Swapping side chains in a nanobody against chorismate mutase

The target is a gammaproteobacterial chorismate mutase, possibly one domain of it: MPNSTVPEELLSLRQQIDTLDDEILNLLARRFQVTAEVGKLKASKKLDSVDEARERQKLEELQEQARSKDLNPEFILHLFQMIFAEVVNNHQSYRQ

The starting binder is a 122-residue nanobody: QVQLQESGGGLVQAGGSLRLSCAVSGSISRLYAVGWYRQAPGKQREFVASIFLNGTTKYRDSVKGRFTISRDNAKNTVYLQMNSLKPEDTAVYYCNAAITVDSDSGELRDYWGQGTQVTVSS

Folding the sequences together gives this model.
């Protein structure tokens, strides 16, 4: 039946996008599991020091990596800002 | 280092309106939330309203429906629109910014403005 309105190339690209979206979600889930373990570790060993050098370096490295992967650095910065905020939400009921 | 500059306070009659502004500047790449607190003489500082990075808002029950918090991302400025003001709203209003200082554990640090006086006369 030649009445299909969606080319096979488009369907193939959509499948690739769907697969990549699933991989992104899996990586985010794993990341949140690791940040939960960090929170537990700091609480169990009563560590409350802030490593300001690590925090500053992390954003700089993410932006540098974004450029090397042909990603928009400002977009990546905003993406990770939201991820960091979600780590806060997962670990504490701050002001809520 | 984060700097907060409040403005918009003043004297207003009961039933009137004021809009407070909080300009946030400095190292704000890890901003989590901006909010407003108030302190009347002889009382403890109390929560009024917050706006979070994801746009969610939270209000003290006594101001719900009268106060609205909003954000202008282009100006890094948070507003508190205060309508139907009552004498009991009289206080120094402080802007607060919560910044993520450990992104691996989700720990926050609070920064405070100098405060702006709001006086509501009967």

The site is mostly helical. On the target, Leu59, Phe84, Ala85 and Val88 offer nonpolar surface, while Lys42, Glu52, Arg54, Glu55 and Lys58 supply charges. The binder meets it mainly through its CDR1 and CDR3 loops. Numbering runs sequentially along each chain, without an antibody scheme. All structures and outcomes here are computed predictions, not measurements.

1. Say we engineer Tyr32Pro into CDR1. Gain, loss, or no real change in predicted binding? Result: a large loss. Tyr32 rests against target Ala85, Val88 and Asn89 and hydrogen-bonds to Asn89. The proline variant cannot be placed reliably, perhaps because proline removes both ring and hydroxyl while constraining the backbone.

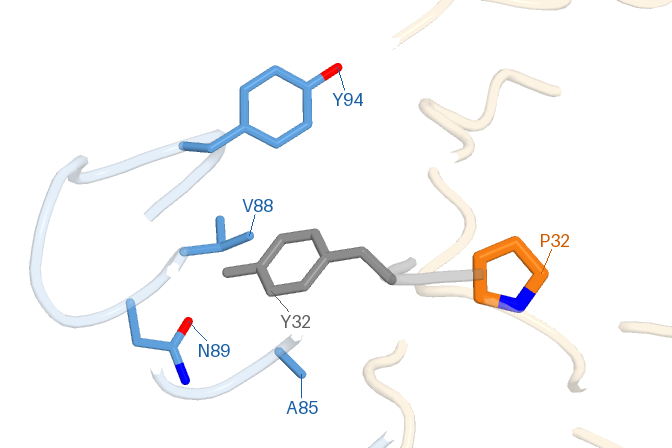
Tyr32Pro laid onto the earlier pose near target Ala85, Val88 and Asn89, with the old side chain gray, the new one orange and target residues blue. Dashes in these pictures mark polar contacts in a single prediction; some don't hold up in repeat predictions, and the text doesn't count them.

2. Quick check on Arg30Met in CDR1: gain, loss, or wash? Result: a predicted gain. Methionine gives up arginine's salt bridge and hydrogen bond to target Glu55 but still touches target Leu59 and Phe84, which may prefer an uncharged neighbor. Binder Ser103 also gains a hydrogen bond to target Lys58. This becomes the working design, the base for further swaps.

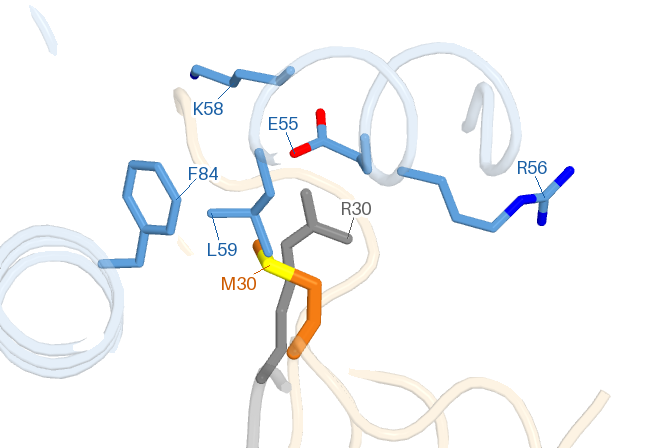
Arg30Met near target Glu55, Leu59 and Phe84.

3. Gain, loss or no change from Tyr32Val? Result: a large predicted loss. Valine touches target Phe84, Ala85 and Val88 but cannot hydrogen-bond to Asn89, and CDR2 loses contact with target Met82. Nonpolar contact alone apparently cannot replace tyrosine's reach and hydroxyl.

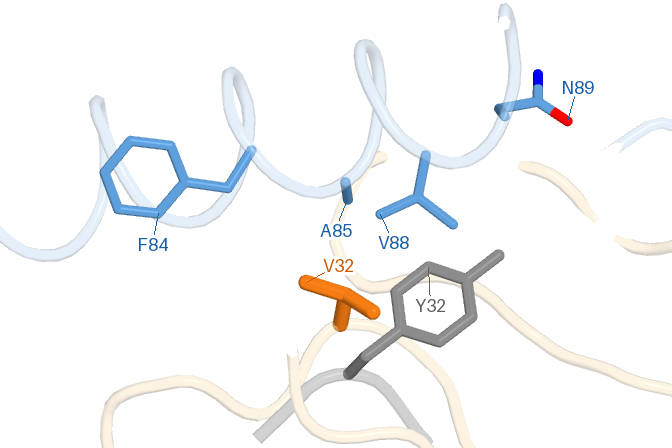
Tyr32Val near target Phe84, Ala85, Val88 and Asn89.

4. Is Met30Ile with Glu107Gly an upgrade over the working design? Result: no, a large predicted downgrade. Ile30 keeps target Leu59 and Phe84 and adds Gln81, though binder Ser29 loses its bond to that glutamine. In CDR3, Gly107 forfeits the salt bridge to target Lys42. Either swap could be responsible.

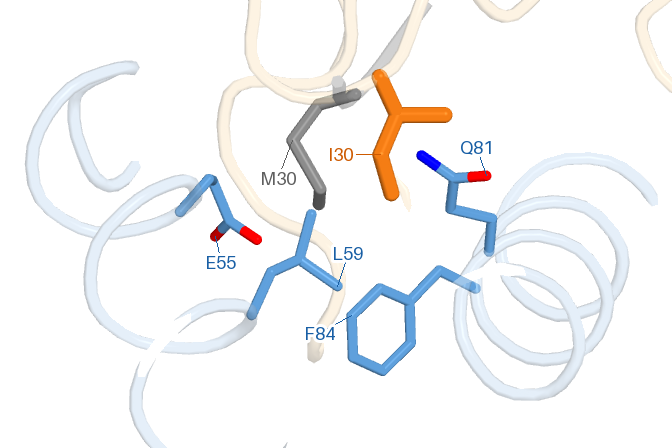
Met30Ile near target Leu59, Gln81 and Phe84.

5. Say we put Ser103Ala into CDR3. Gain, loss, or no real change? Result: a predicted loss. Alanine still meets target Phe84, but serine's hydrogen bonds to target Glu55 and Lys58 disappear. The small hydroxyl probably helps fasten the loop to these charges.

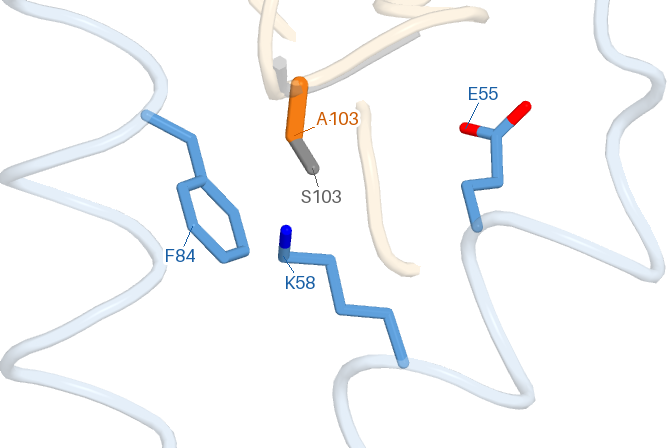
Ser103Ala near target Glu55, Lys58 and Phe84.

6. Quick check on Thr100Trp with Ser105Leu in CDR3: gain, loss, or wash? Result: a predicted loss. Thr100 touches target Val88, whereas tryptophan also covers Gln81, Phe84 and Ala85. Leu105 adds contact with target Lys42. However, binder Met30 leaves target Phe84, and binder Glu107 loses its salt bridge, suggesting that the added bulk displaces useful interactions.

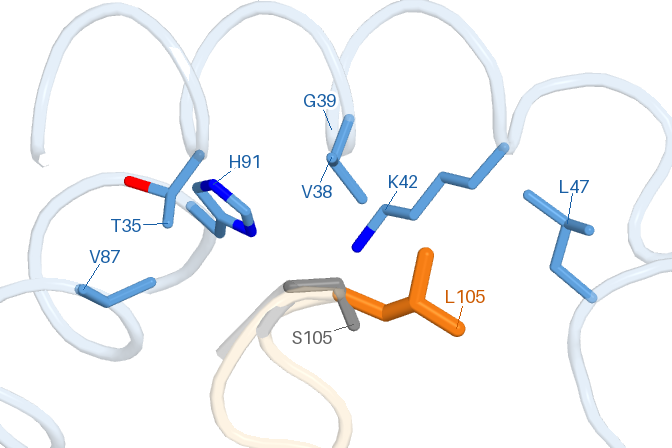
Ser105Leu near target Val38, Lys42 and His91.

7. Gain, loss or no change from Gly106Gln in CDR3? Result: a large predicted loss. Gly106 only grazes target Val87, Val88 and His91, and the variant has no dependable placement. The loop may need glycine's small size or unusual backbone angles.

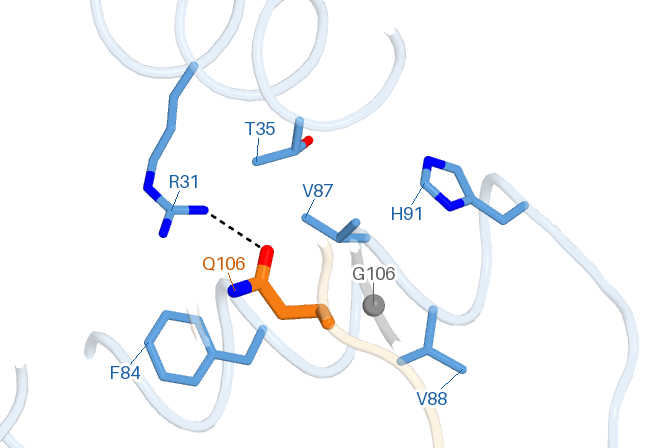
Gly106Gln near target Val87, Val88 and His91.

8. Is Tyr111His in CDR3 an upgrade for predicted binding? Result: no, a sideways move. Tyrosine merely brushes target Glu52, and histidine has no consistent partner, so there seems little to lose. The working design keeps Tyr111.

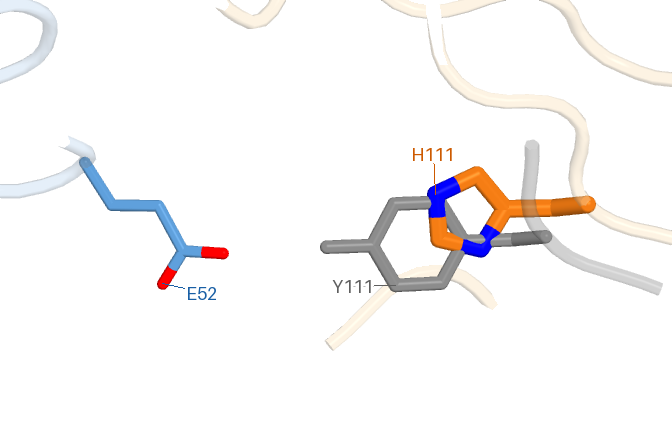
Tyr111His near target Glu52.

9. Say we introduce Glu107Asp. Gain, loss, or no real change? Result: no real change is predicted. The shorter acid preserves the salt bridge to target Lys42 and adds a hydrogen bond to target Ser49. Charge may matter more than length here. Glu107 stays.

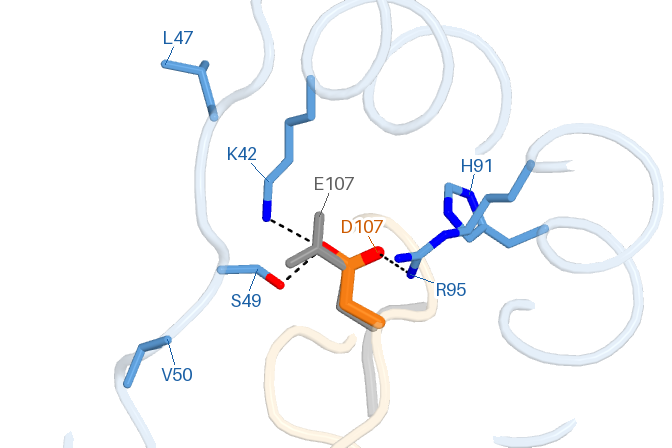
Glu107Asp near target Lys42 and Ser49.

10. Quick check on Ser103Asn: gain, loss, or wash? Result: a large predicted loss. Asparagine keeps the hydrogen bonds to target Glu55 but not Lys58, and binder Glu107 loses its salt bridge. Together with the alanine swap, this suggests that the position needs a side chain both small and able to bond to target Lys58.

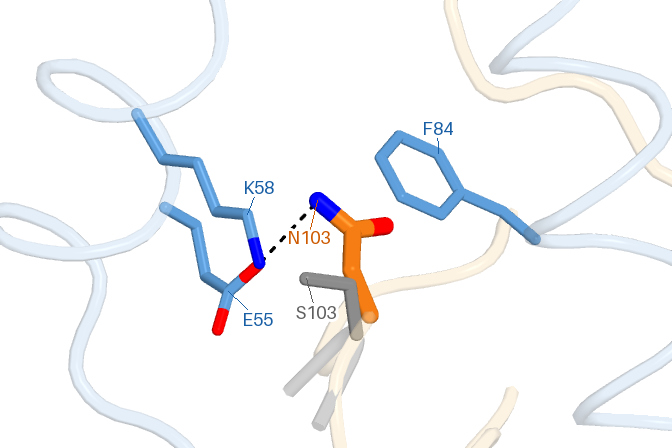
Ser103Asn near target Glu55, Lys58 and Phe84.

11. Gain, loss or no change from Ser29Tyr in CDR1 with Val101Ile in CDR3? Result: a predicted gain. Tyr29 lies against target Leu77 and His78 and hydrogen-bonds to Glu74. Ser29's backbone bond to target Gln81 gives way to bonds from binder Ile28 and Leu31. Ile101, like valine, touches target Val50. The contacts change more around the tyrosine, but neither swap is tested alone. Both join the working design.

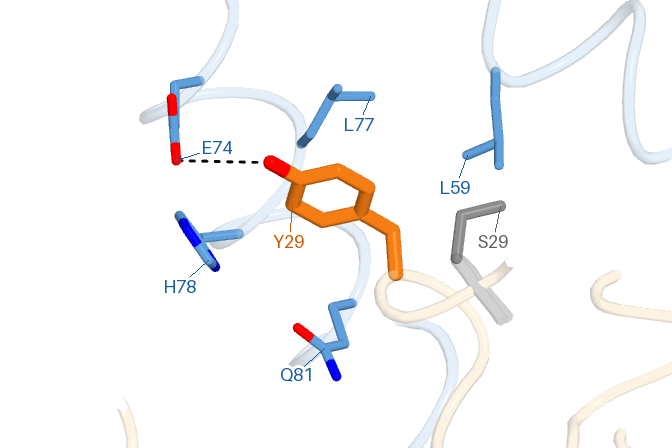
Ser29Tyr near target Glu74, Leu77, His78 and Gln81.

12. Is Thr100Ile an upgrade over the working design? Result: yes, a predicted upgrade. Threonine now only skims target Val88, while isoleucine settles against both Val88 and Phe84. Replacing a hydroxyl with hydrocarbon plausibly suits this nonpolar patch, and, unlike in the tryptophan-containing variant, other contacts are undisturbed. Ile100 is carried forward.

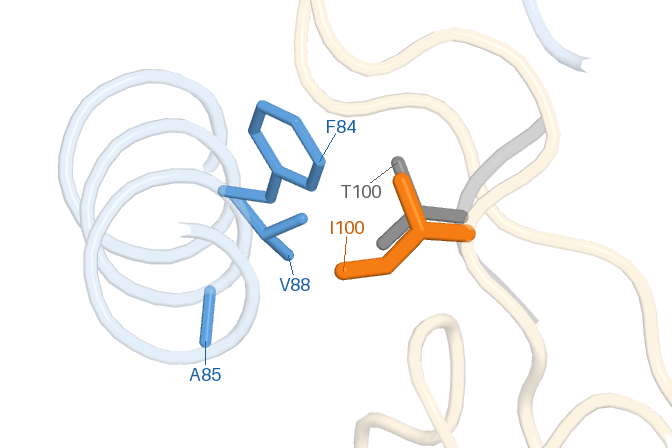
Thr100Ile near target Phe84, Ala85 and Val88.

13. Say we combine Tyr32His with Leu108Phe. Gain, loss, or no real change? Result: a large predicted loss. His32 retains target Val88 but loses Ala85 and the hydrogen bond to Asn89. In CDR3, Phe108 touches target Val88 as leucine does. The earlier Tyr32 swaps cast suspicion on histidine, though phenylalanine may contribute.

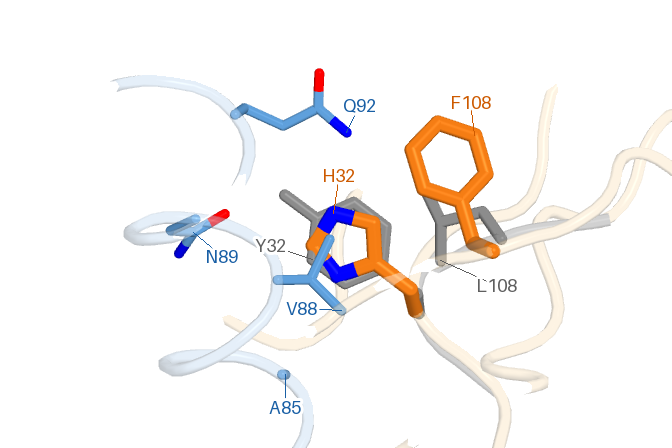
Tyr32His and Leu108Phe near target Ala85, Val88 and Asn89.

14. Quick check on Tyr29Ser with Met30Ser: gain, loss, or wash? Result: a predicted loss. Ser29 regains its backbone bond to target Gln81, but binder Ile28 and Leu31 lose theirs, and the ring's contact with target Leu77 and His78 is gone. Ser30 loses target Phe84 and scarcely reaches Leu59. The serines probably leave too much nonpolar surface uncovered.

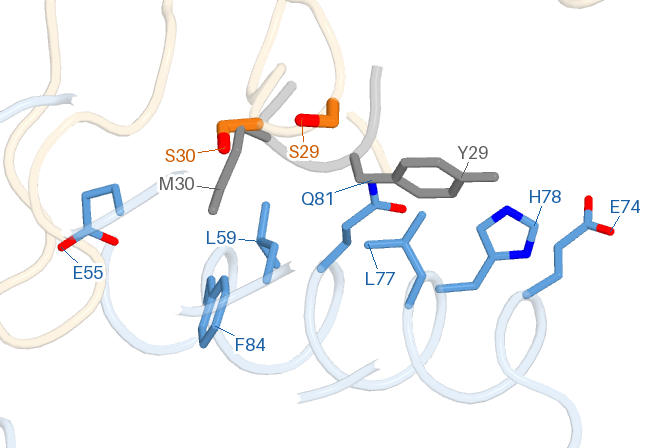
Tyr29Ser and Met30Ser near target Leu59, Leu77, His78, Gln81 and Phe84.

15. Gain, loss or no change from Asp104Ser with Gly106Ser in CDR3? Result: a large predicted loss. Asp104's salt bridges to target Arg54 and Lys58 give way to glancing contacts, while Ser106 sits against target Val88. Lost charge pairing, lost glycine flexibility, or both could explain this.

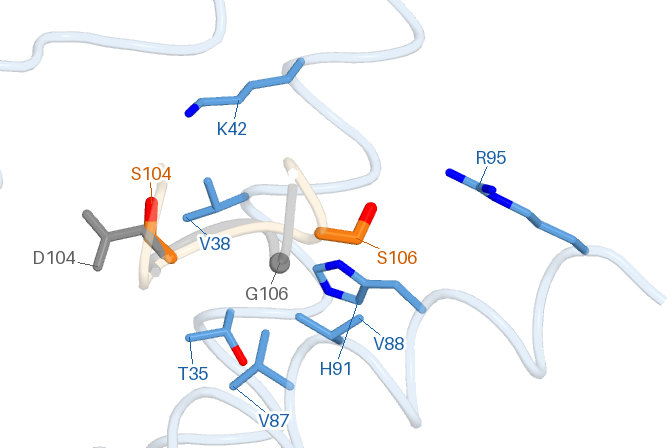
Asp104Ser and Gly106Ser near target Val38, Lys42, Val88 and His91.

16. Is Leu53Ile in CDR2 an upgrade for predicted binding? Result: no, a sideways move. Both isomers contact target Gln81 and Met82, which seem indifferent to where the side chain branches. Leu53 stays.

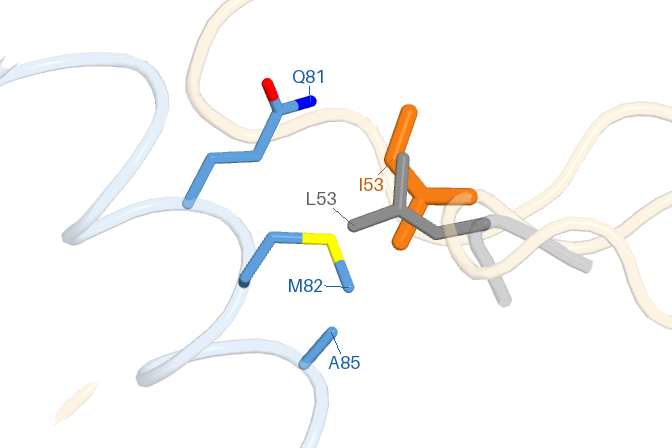
Leu53Ile near target Gln81 and Met82.

17. Say we engineer in Ile101Thr and Ser105Asp. Gain, loss, or no real change? Result: a predicted loss. Thr101 gives up the nonpolar contact with target Val50. Asp105 keeps the backbone bond to target His91 and pairs with target Arg95, while binder Glu107 switches from target Lys42 to that same arginine. The new salt bridges apparently do not make up for what is lost, though the swaps cannot be judged separately.

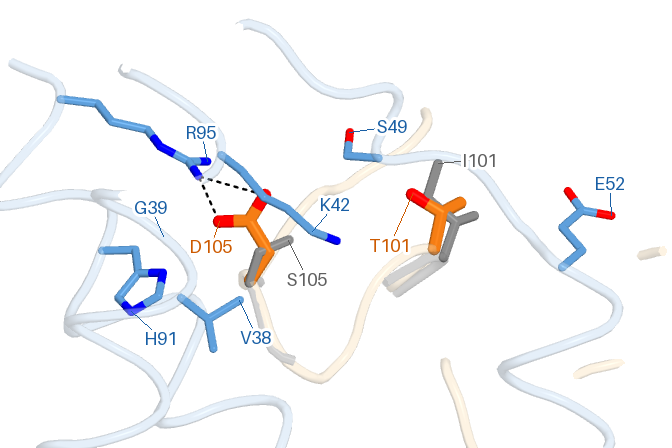
Ser105Asp and Ile101Thr near target Lys42, Ser49, His91 and Arg95.

The best design overall carries Ser29Tyr, Arg30Met, Thr100Ile and Val101Ile. It is predicted to bind far better than the start, with moderate confidence in the modelled interface. Its sequence is: QVQLQESGGGLVQAGGSLRLSCAVSGSIYMLYAVGWYRQAPGKQREFVASIFLNGTTKYRDSVKGRFTISRDNAKNTVYLQMNSLKPEDTAVYYCNAAIIIDSDSGELRDYWGQGTQVTVSS

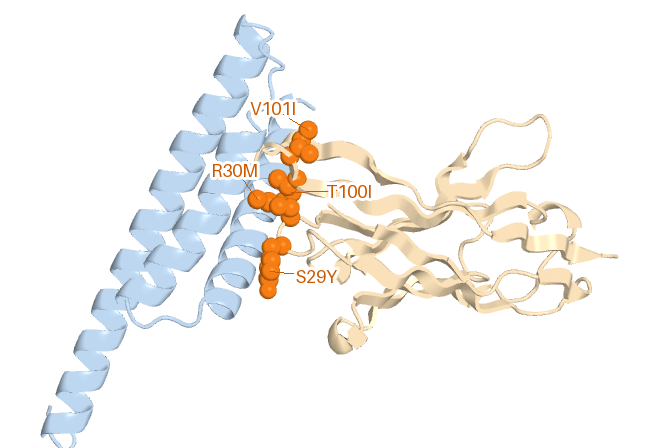
The final complex, with the target pale blue, the binder pale orange and side chains that differ from the start as orange spheres.

What does this target want? The predictions favor nonpolar side chains of moderate size: binder Met30 on target Leu59 and Phe84, binder Ile100 on target Phe84 and Val88, and binder Ile101 on target Val50. They also favor tyrosines in CDR1, with Tyr29 against target Leu77 and His78, and Tyr32 reaching across target Ala85 and Val88 to bond with Asn89. The evidence for Tyr29 and Ile101 comes only from paired swaps.

In the polar part of CDR3, the favored designs keep Ser103 bonded to target Glu55 and Lys58, Asp104 paired with target Arg54 and Lys58, glycine at 106, and an acid at 107 facing target Lys42. Binder positions 53 and 111 tolerate the conservative swaps tried. The predictions argue against replacing binder Tyr32, Ser103 or Gly106, and against adding bulk or charge that makes new contacts at the expense of existing ones.